# Mutating a minibinder against an OmpH family protein

The target is an OmpH family outer membrane protein from Crocinitomicaceae: MKKLMLILVMAVTTLGAAYGQSSMAHVNTQKVLDTMPSRKNAMTELENFERRAVKELQETQQKLQGDYTKLQQEKASMSPTAYKFEEERLMKKSQEFQTRQQELDEQIQILSQELNAPILKTVQDAVAKVSKTEKVDYVIDESSLLYSGGRDITMLVIKEVLRVEREAAAKATDPK

The starting design is a 75-residue minibinder: SEVEKIKKKIEELKKQFEEVSKKVSGPMIEFYKEQIDEALKEAEGGNPPFLLMLLQMFQSALHRFAKYYVDFVLQ

Backbone model:
Amino acid sequence: MKKLMLILVMAVTTLGAAYGQSSMAHVNTQKVLDTMPSRKNAMTELENFERRAVKELQETQQKLQGDYTKLQQEKASMSPTAYKFEEERLMKKSQEFQTRQQELDEQIQILSQELNAPILKTVQDAVAKVSKTEKVDYVIDESSLLYSGGRDITMLVIKEVLRVEREAAAKATDPK
Amino acid sequence: SEVEKIKKKIEELKKQFEEVSKKVSGPMIEFYKEQIDEALKEAEGGNPPFLLMLLQMFQSALHRFAKYYVDFVLQ
Repeated sequence: MKKLMLILVMAVTTLGAAYGQSSMAHVNTQKVLDTMPSRKNAMTELENFERRAVKELQETQQKLQGDYTKLQQEKASMSPTAYKFEEERLMKKSQEFQTRQQELDEQIQILSQELNAPILKTVQDAVAKVSKTEKVDYVIDESSLLYSGGRDITMLVIKEVLRVEREAAAKATDPK
Repeated sequence: SEVEKIKKKIEELKKQFEEVSKKVSGPMIEFYKEQIDEALKEAEGGNPPFLLMLLQMFQSALHRFAKYYVDFVLQ
């Protein structure tokens, strides 16, 4: 009776210890992101949008600058009334330029957020899939750790992300 | 003078954009850096309404870049 009770207590204690430990791993998220062709493509798309925005703003700013220079050169030969009307017209164009610049900056922010969302989802889904296969309960980003000597699943996550990226690329080129 | 006050504010913003440009890159940040330098040249000509418009543009842009730096994965 007492010996059987001791054996049962040891067995229960051993099982409880095994179930009480959570399996943890870490991932270098930046390294995963750096390997993704879709991230490179997103960075290129954002850069191309920014270059078009800069071209528009440069052209408008140069025209405004020229118009202000011309007005100052002509000031001495203008009536006060004619000068004021032209100055007010240029101030209105300047306000339109400022509004356009703000719109373009906002559109760049929106585009960046839209491009980031599917990239982050791909990484999150890959981490979840690898964690299920590797029987890991919690995954921490390596940047959140003072010490990362534990289980590193970064290369497994990279493999899964690149598999997903290849499948997406194959579907894009597949006939209907 | 009004021109000198605007010029001093643009010079202060130049320093802040230089700090941001150490951490953020791309065509838009380079555009604003170029426009700041052109604005300081225009200040020598004494064109207060145009300089004020540029100052307001730089202040607005700096505020947005400071936010973007914190939130960007692609940066």

The site is helical. Along it the target presents charged residues (Glu47, Glu50, Arg51, Asp105), nonpolar side chains (Val54, Leu57, Phe97, Ile108), Tyr68 and many glutamines. The binder meets it with its second helix, third helix and C-terminal tail.

All structures here are computed, and each change in binding reflects how a predictive model rates the variant's interface rather than a measurement. Every round mutates the baseline, the best design so far, and is compared with it.

## Round 1

The binder's tail takes proline in place of Val73 and isoleucine in place of Leu74. Val73 rests on the target's Leu33, Asn116 and Leu120, with a backbone hydrogen bond to Arg39, while Leu74 touches Met43 and Asn116.

In the prediction, the pair appears to have no effect on binding, and the baseline stands. Neither new residue keeps a steady contact, which suggests that these tail contacts contribute little.

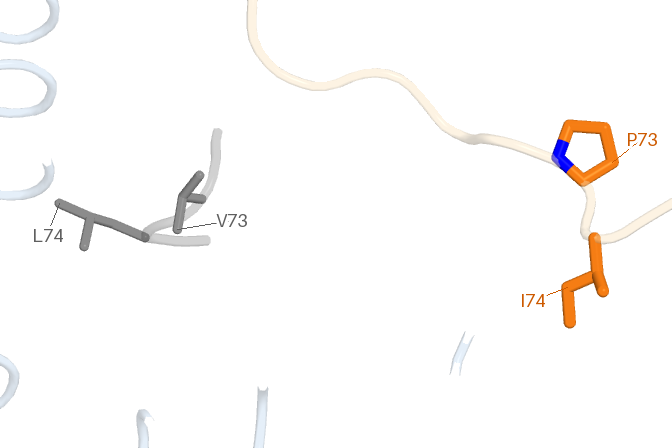
Pro73 and Ile74, with the old binder laid onto the new pose; close-ups show old side chains in gray, new ones in orange and target residues in blue, though none is near enough to draw here. Only one of the repeated predictions is pictured each time, with dashes for its possible hydrogen bonds; a bond that most other predictions lack is treated as absent in the text.

## Round 2

The third helix takes histidine in place of Ala61, which only grazes the target's Gln101 and Asp105.

Should this mutation be adopted, the target is expected to be held more weakly, so alanine stays. His61 reaches Gln101 and Gln102, and new hydrogen bonds form elsewhere, but the binder's Met28 loses its backbone hydrogen bond to the target's Glu50. The larger ring may disturb how the neighboring helix sits.

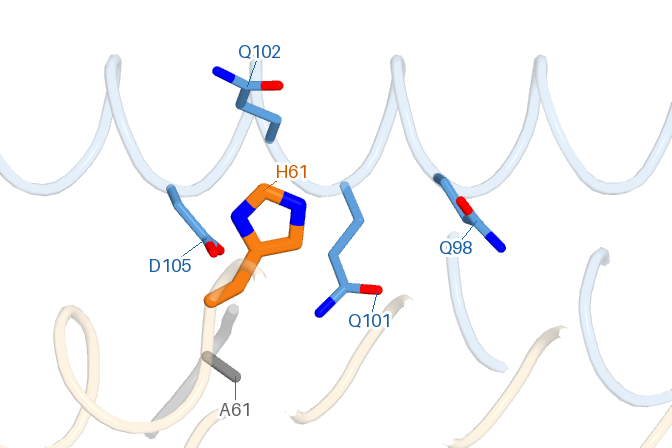
Histidine in place of Ala61, with target Gln98, Gln101, Gln102 and Asp105.

## Round 3

The mutation is aspartate in place of Gly26, a loop residue just before the second helix that brushes the target's Glu50.

If aspartate is engineered in here, the target is predicted to find the binder a much looser partner. Asp26 brings a negative charge close to Glu50, the pose shifts, and the binder's Met28 loses its bond to Glu50 and its packing on Leu57. Repulsion is the likely cause, perhaps compounded by losing glycine's backbone freedom.

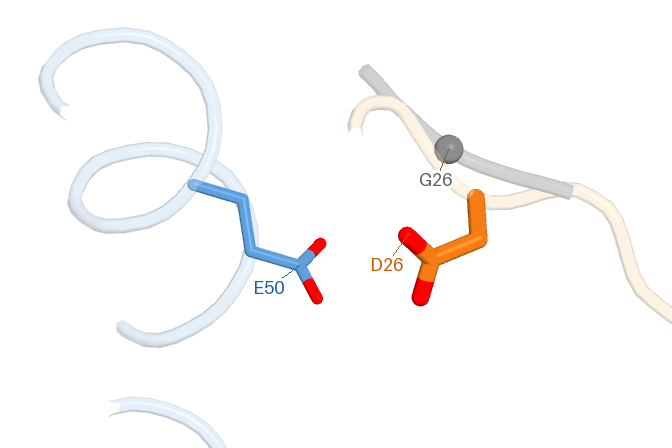
Aspartate in place of Gly26, with target Glu50.

## Round 4

The third helix takes alanine in place of Met53. The methionine lies against the target's Ser94, Phe97 and Gln98, and has a backbone hydrogen bond to Gln98.

The variant gives a predicted loss of affinity. Ala53 scarcely reaches Gln98, and the binder's hydrogen bonds to Glu50 and Gln65 also go. A methyl group is probably too short to cover the aromatic face of Phe97.

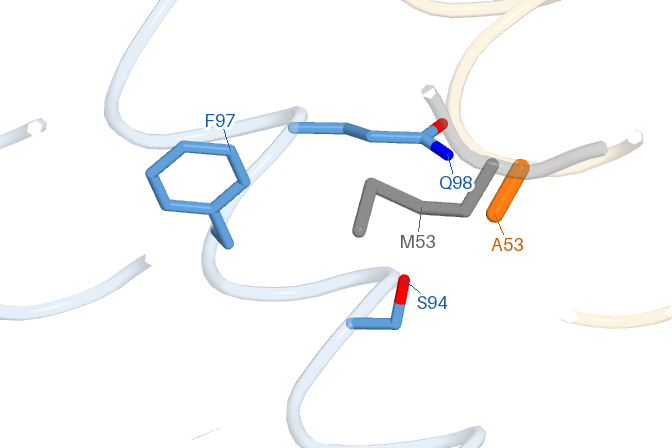
Alanine in place of Met53, with target Ser94, Phe97 and Gln98.

## Round 5

This round combines arginine in place of Met28 with glutamine in place of Phe72. Besides its backbone bond to Glu50, Met28 nestles against the target's Glu50, Val54, Leu57 and Ile108. Phe72, in the tail, skims Ser112.

The double substitution reduces predicted affinity. Arg28 forms salt bridges with Glu50 and Asp105 and still touches Ile108, but it leaves Val54 and Leu57, and the pose shifts. Gln72 of the binder makes no lasting contact. Salt bridges may be a poor trade for nonpolar packing, though either mutation could be responsible.

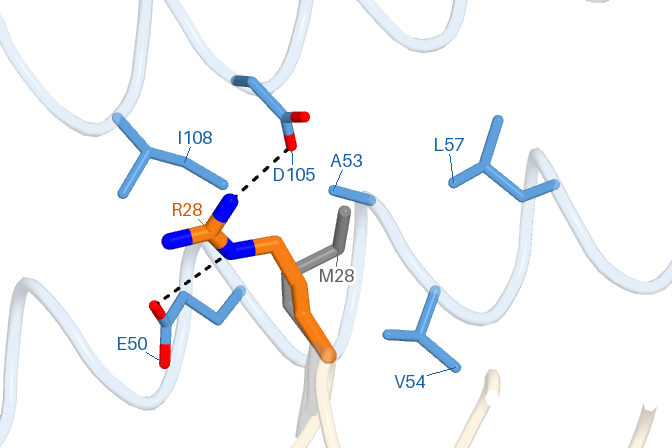
Arginine in place of Met28, with target Glu50, Ala53, Val54, Leu57, Asp105 and Ile108.

## Round 6

The second helix takes methionine in place of Glu42, which touches and hydrogen-bonds to the target's Gln65.

Against the target, this variant is modelled as on par with the baseline, so glutamate stays. Met42 still leans on Gln65 without the hydrogen bond, while the binder's Tyr69 and Phe72 pick up contacts. The bond seems dispensable, or else those gains offset it.

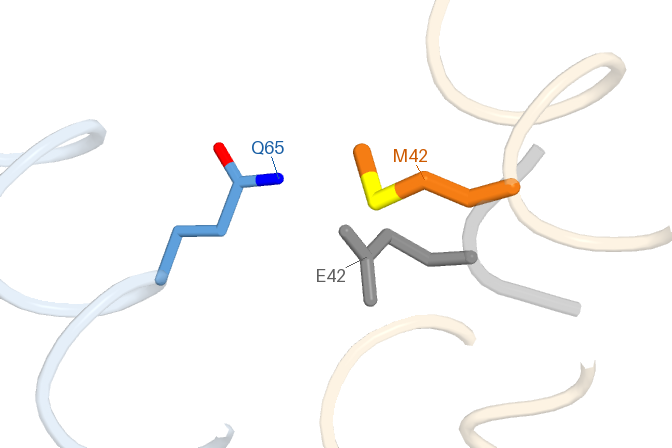
Methionine in place of Glu42, with target Gln65.

## Round 7

The mutations are glutamine in place of Pro27 and glycine in place of Asn47. Pro27 opens the second helix against the target's Glu47, Glu50 and Arg51. Asn47, in the loop before the third helix, lightly touches the target's Tyr68 and Gln72.

Together they appear to impair predicted binding severely. The model cannot place this binder with confidence, so there are no reliable contacts to interpret. Both mutations could loosen the backbone near the start of a helix, but their effects cannot be separated.

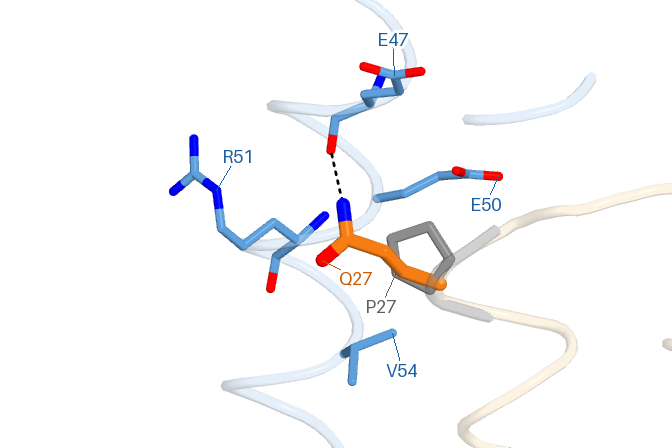
Glutamine in place of Pro27, with target Glu47, Glu50, Arg51 and Val54.

## Round 8

The second helix takes arginine in place of Tyr32 and arginine in place of Glu42. Tyr32 both contacts and hydrogen-bonds to the target's Gln101 and Asp105, and Glu42 does the same with Gln65.

Should both be adopted, the computed hold on the target will be weaker. Arg32 keeps a hydrogen bond to Gln101 and forms a salt bridge with Asp105, whereas Arg42 hardly meets Gln65 and Thr69. The pose shifts, and the binder's Met57 comes off Gln101. Again a new salt bridge comes with a net loss, though neither arginine can be blamed alone.

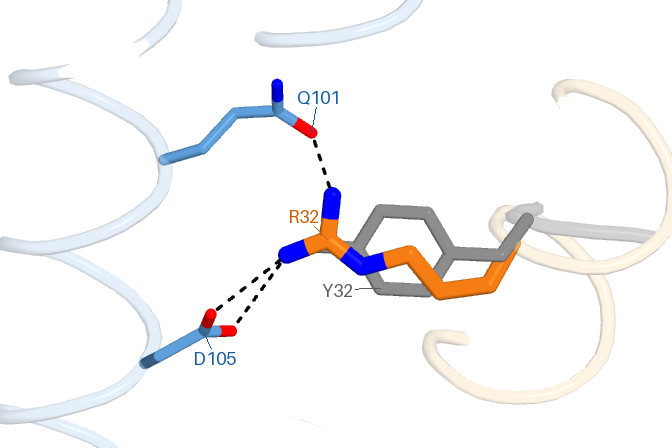
Arginine in place of Tyr32, with target Gln101 and Asp105.

## Round 9

The binder takes tyrosine in place of Pro27, which sits on the target's Glu47, Glu50 and Arg51, and isoleucine in place of Glu34, which is at the edge of Gln58.

With these engineered in, the target is expected to find the binder a looser partner. Tyr27 touches Glu47 and Glu50 and hydrogen-bonds to Glu47, while Ile34 has no stable contact. Next door, the binder's Met28 loses both its bond and its packing with Glu50, a plausible source of the loss.

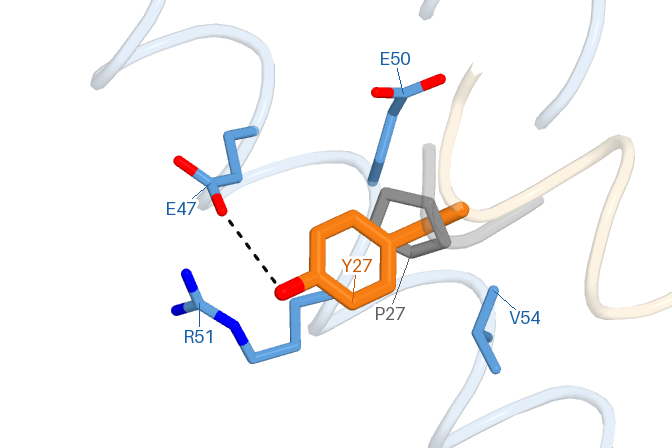
Tyrosine in place of Pro27, with target Glu47, Glu50, Arg51 and Val54.

## Round 10

This round pairs phenylalanine in place of Met28 with lysine in place of Val73. Met28 covers the target's patch around Val54, Leu57 and Ile108, and Val73 lies on Leu33, Asn116 and Leu120.

The result is a large predicted loss of affinity. Phe28 retains the patch and adds Ala53 and Asp105, but lacks the backbone bond to Glu50. Lys73 finds no steady partner. The rigid ring may fit poorly, or lysine may be unwelcome near the target's leucines; the contacts do not settle which.

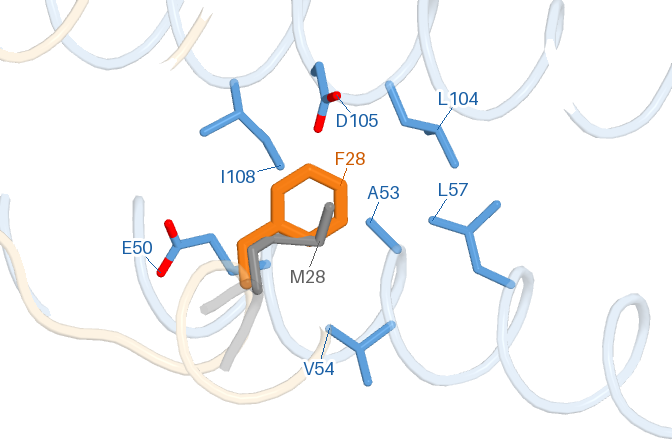
Phenylalanine in place of Met28, with target Glu50, Ala53, Val54, Leu57, Leu104, Asp105 and Ile108.

## Round 11

The mutation is lysine in place of Met53, the binder's contact with the target's Ser94, Phe97 and Gln98.

The substitution sharply reduces modelled affinity. Lys53 makes only glancing contact with Met91 and Gln98, and the pose shifts. Lysine has about the reach of methionine, so length alone seems insufficient: its charged tip probably prefers water to the surface around Phe97.

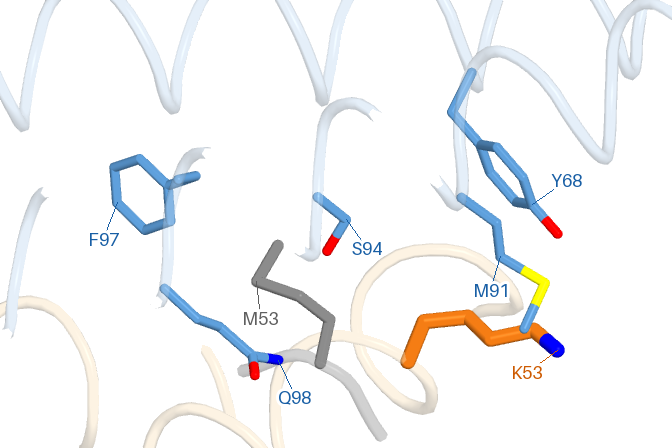
Lysine in place of Met53, with target Tyr68, Met91, Ser94, Phe97 and Gln98.

## Round 12

The binder takes tyrosine in place of Pro27, this time alone, facing the target's Glu47, Glu50 and Arg51.

Against the target, the variant is predicted to perform worse than the baseline. Tyr27 touches both glutamates and hydrogen-bonds to Arg51, but the pose shifts and the binder's Met28 again parts from Glu50. This mutation is therefore enough to cause a loss without the isoleucine of round 9. Proline probably shapes the start of the helix so that the next backbone amide can meet Glu50.

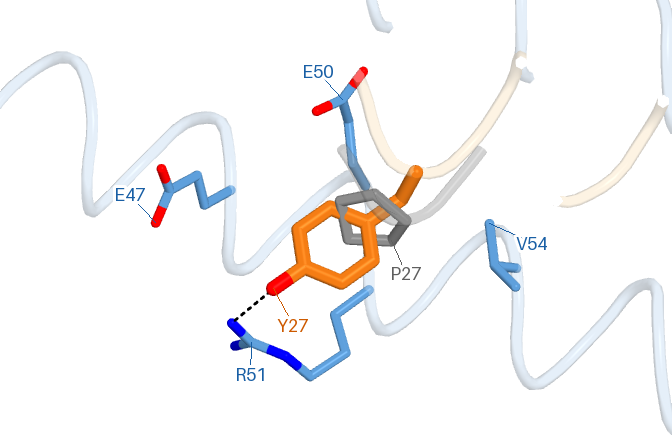
Tyrosine in place of Pro27, with target Glu47, Glu50, Arg51 and Val54.

## Round 13

The third helix takes phenylalanine in place of Met57, which rests against the target's Phe97 and Gln101.

The mutation appears to improve predicted binding, and it joins the baseline. Phe57 keeps both contacts and adds a backbone hydrogen bond to Gln101. Farther off, the binder's Asn47 now hydrogen-bonds to the target's Gln72 and Pro49 settles on the target's Tyr68, although the binder's Tyr32 loses its packing on Gln101 and Asp105. An aromatic ring likely suits Phe97 and seats this end of the helix more snugly.

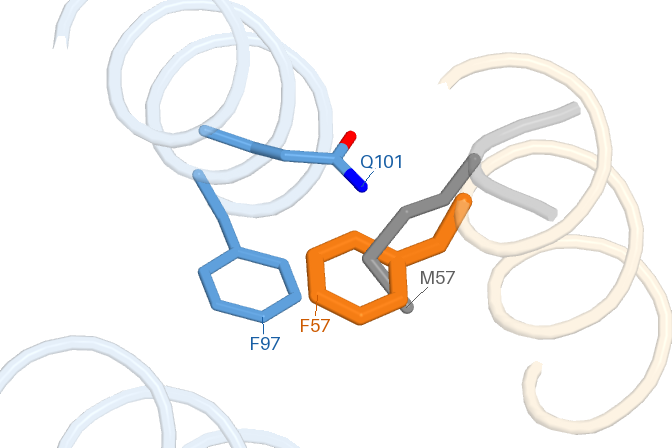
Phenylalanine in place of Met57, with target Phe97 and Gln101.

## Round 14

The tail takes phenylalanine in place of Leu74, which in the new baseline touches the target's Ala42, Met43 and Asn116.

Should it be adopted, the target is expected to be held about equally tightly, so leucine stays. Phe74 spreads onto Leu46, Ser112, Leu115 and Ile119 as well, while the binder's Val73 slips off Leu120. As in round 1, tail contacts seem to matter little.

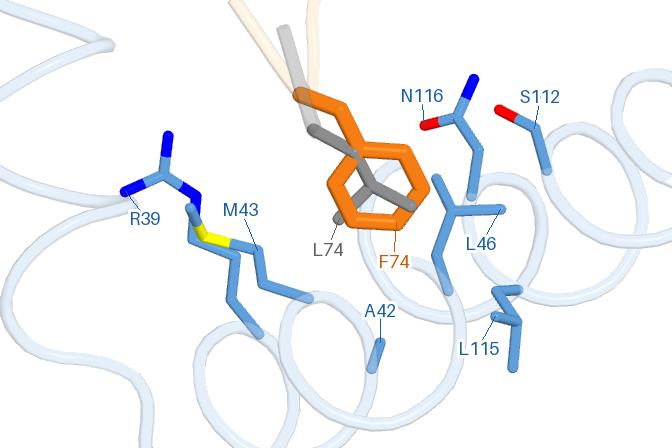
Phenylalanine in place of Leu74, with target Arg39, Ala42, Met43, Leu46, Ser112, Leu115 and Asn116.

## Round 15

The mutation is proline in place of Asn47. This loop asparagine now touches the target's Gln72 and hydrogen-bonds both to it and to the backbone of the target's Tyr68.

If proline is built in, the model makes the binder a far looser partner. Pro47 holds no steady contact, the pose shifts, and the binder's Pro49 leaves the target's Tyr68. Proline cannot supply asparagine's side-chain hydrogen bonds and may also distort the loop. The glycine of round 7 lacks that side chain too.

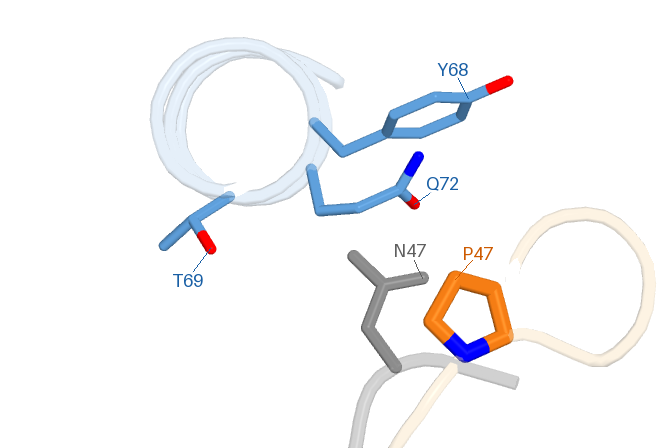
Proline in place of Asn47, with target Tyr68, Thr69 and Gln72.

## Round 16

The third helix takes arginine in place of Met53, whose contact in the current baseline is the target's Phe97.

The prediction is a large loss of affinity. Arg53 only brushes Gln95 and Gln98, the pose shifts, and the binder's Asn47 lets go of the target's Gln72. Alanine, lysine and arginine all give up Phe97, which points to a need for a side chain both long and nonpolar.

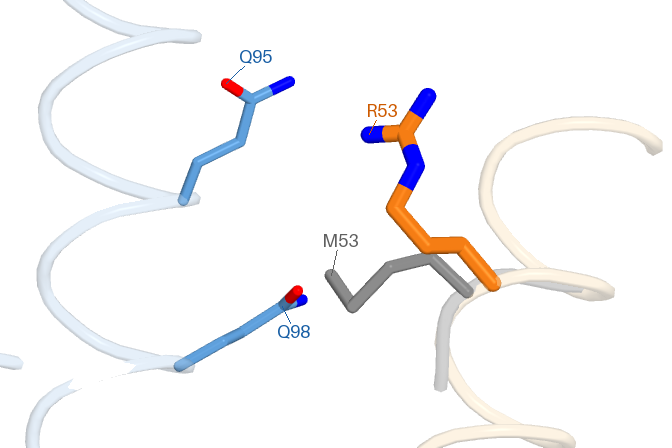
Arginine in place of Met53, with target Gln95 and Gln98 and the old binder laid onto the new pose.

## Round 17

The second helix takes asparagine in place of Met28, which now touches the target's Glu50, Val54 and Ile108 and retains its backbone bond to Glu50.

The substitution greatly reduces computed affinity, and no trustworthy pose emerges. A short polar side chain presumably cannot cover the nonpolar patch. Because this mutation comes alone, it shows that the predictions are sensitive to position 28 itself.

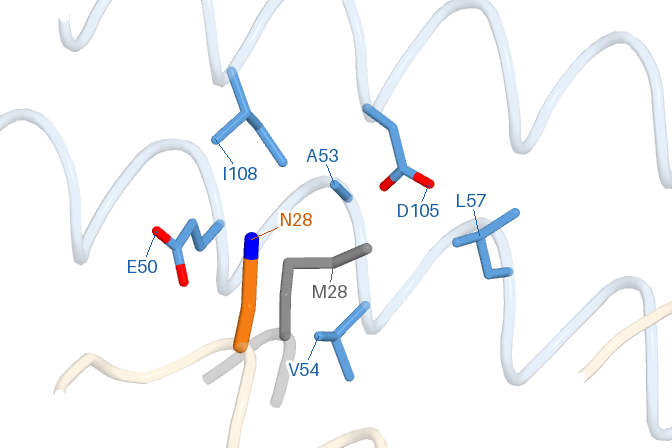
Asparagine in place of Met28, laid onto the earlier design's pose, with target Glu50, Ala53, Val54, Leu57, Asp105 and Ile108.

## Round 18

The binder takes tyrosine in place of Phe31 and tyrosine in place of Phe50. Phe31, on the second helix, lies across the target's Val54, Leu57 and Gln58. Phe50, on the third, meets the target's Gln65 and Tyr68.

Against the target, this variant is predicted to outperform the baseline, and both mutations are kept. Each ring preserves its contacts, and Tyr31 adds a hydrogen bond to Gln61. Adding a polar bond without giving up packing is a plausible explanation, but neither tyrosine is tested alone.

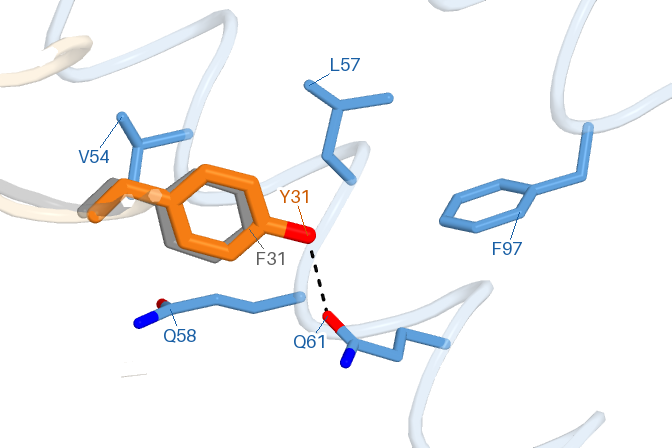
Tyrosine in place of Phe31, with target Val54, Leu57, Gln58, Gln61 and Phe97.

## The resulting design

The best design carries Tyr31, Tyr50 and Phe57. Its interface is confidently modelled, and its predicted binding is far better than that of the start.

Its sequence is: SEVEKIKKKIEELKKQFEEVSKKVSGPMIEYYKEQIDEALKEAEGGNPPYLLMLLQFFQSALHRFAKYYVDFVLQ

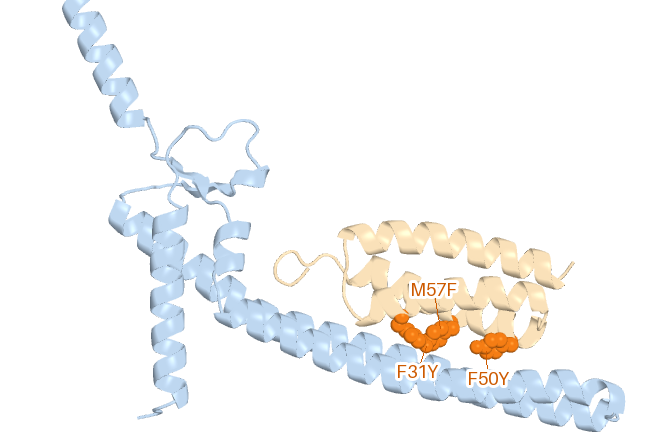
The whole final complex, with the target in pale blue, the binder in pale orange and the side chains that differ from the start as orange spheres.

## What the target wants

The predictions favor nonpolar cover on two patches of the target. At Val54, Leu57 and Ile108, they favor the binder's flexible Met28 alongside an aromatic ring at position 31. At Phe97, they favor a long nonpolar residue at binder position 53 and phenylalanine at 57. The binder's Pro49 and Tyr50 extend this packing onto the target's Tyr68.

Polar contacts frame those patches. The binder's Pro27 appears to support the backbone bond from Met28 to the target's Glu50, its Asn47 bonds to Gln72, and its Tyr31 reaches Gln61. The binder's Arg64 pairs with Asp105, though it is never mutated here.

The predictions disfavor an acidic residue at binder position 26, histidine's bulk at 61, tyrosine at 27, a short polar residue at 28, proline at 47, and small or positively charged residues at 53. Variants that trade packing for salt bridges also fare worse, though always with a second mutation present. The tail and position 42 tolerate some changes, but none tried there brings a predicted gain.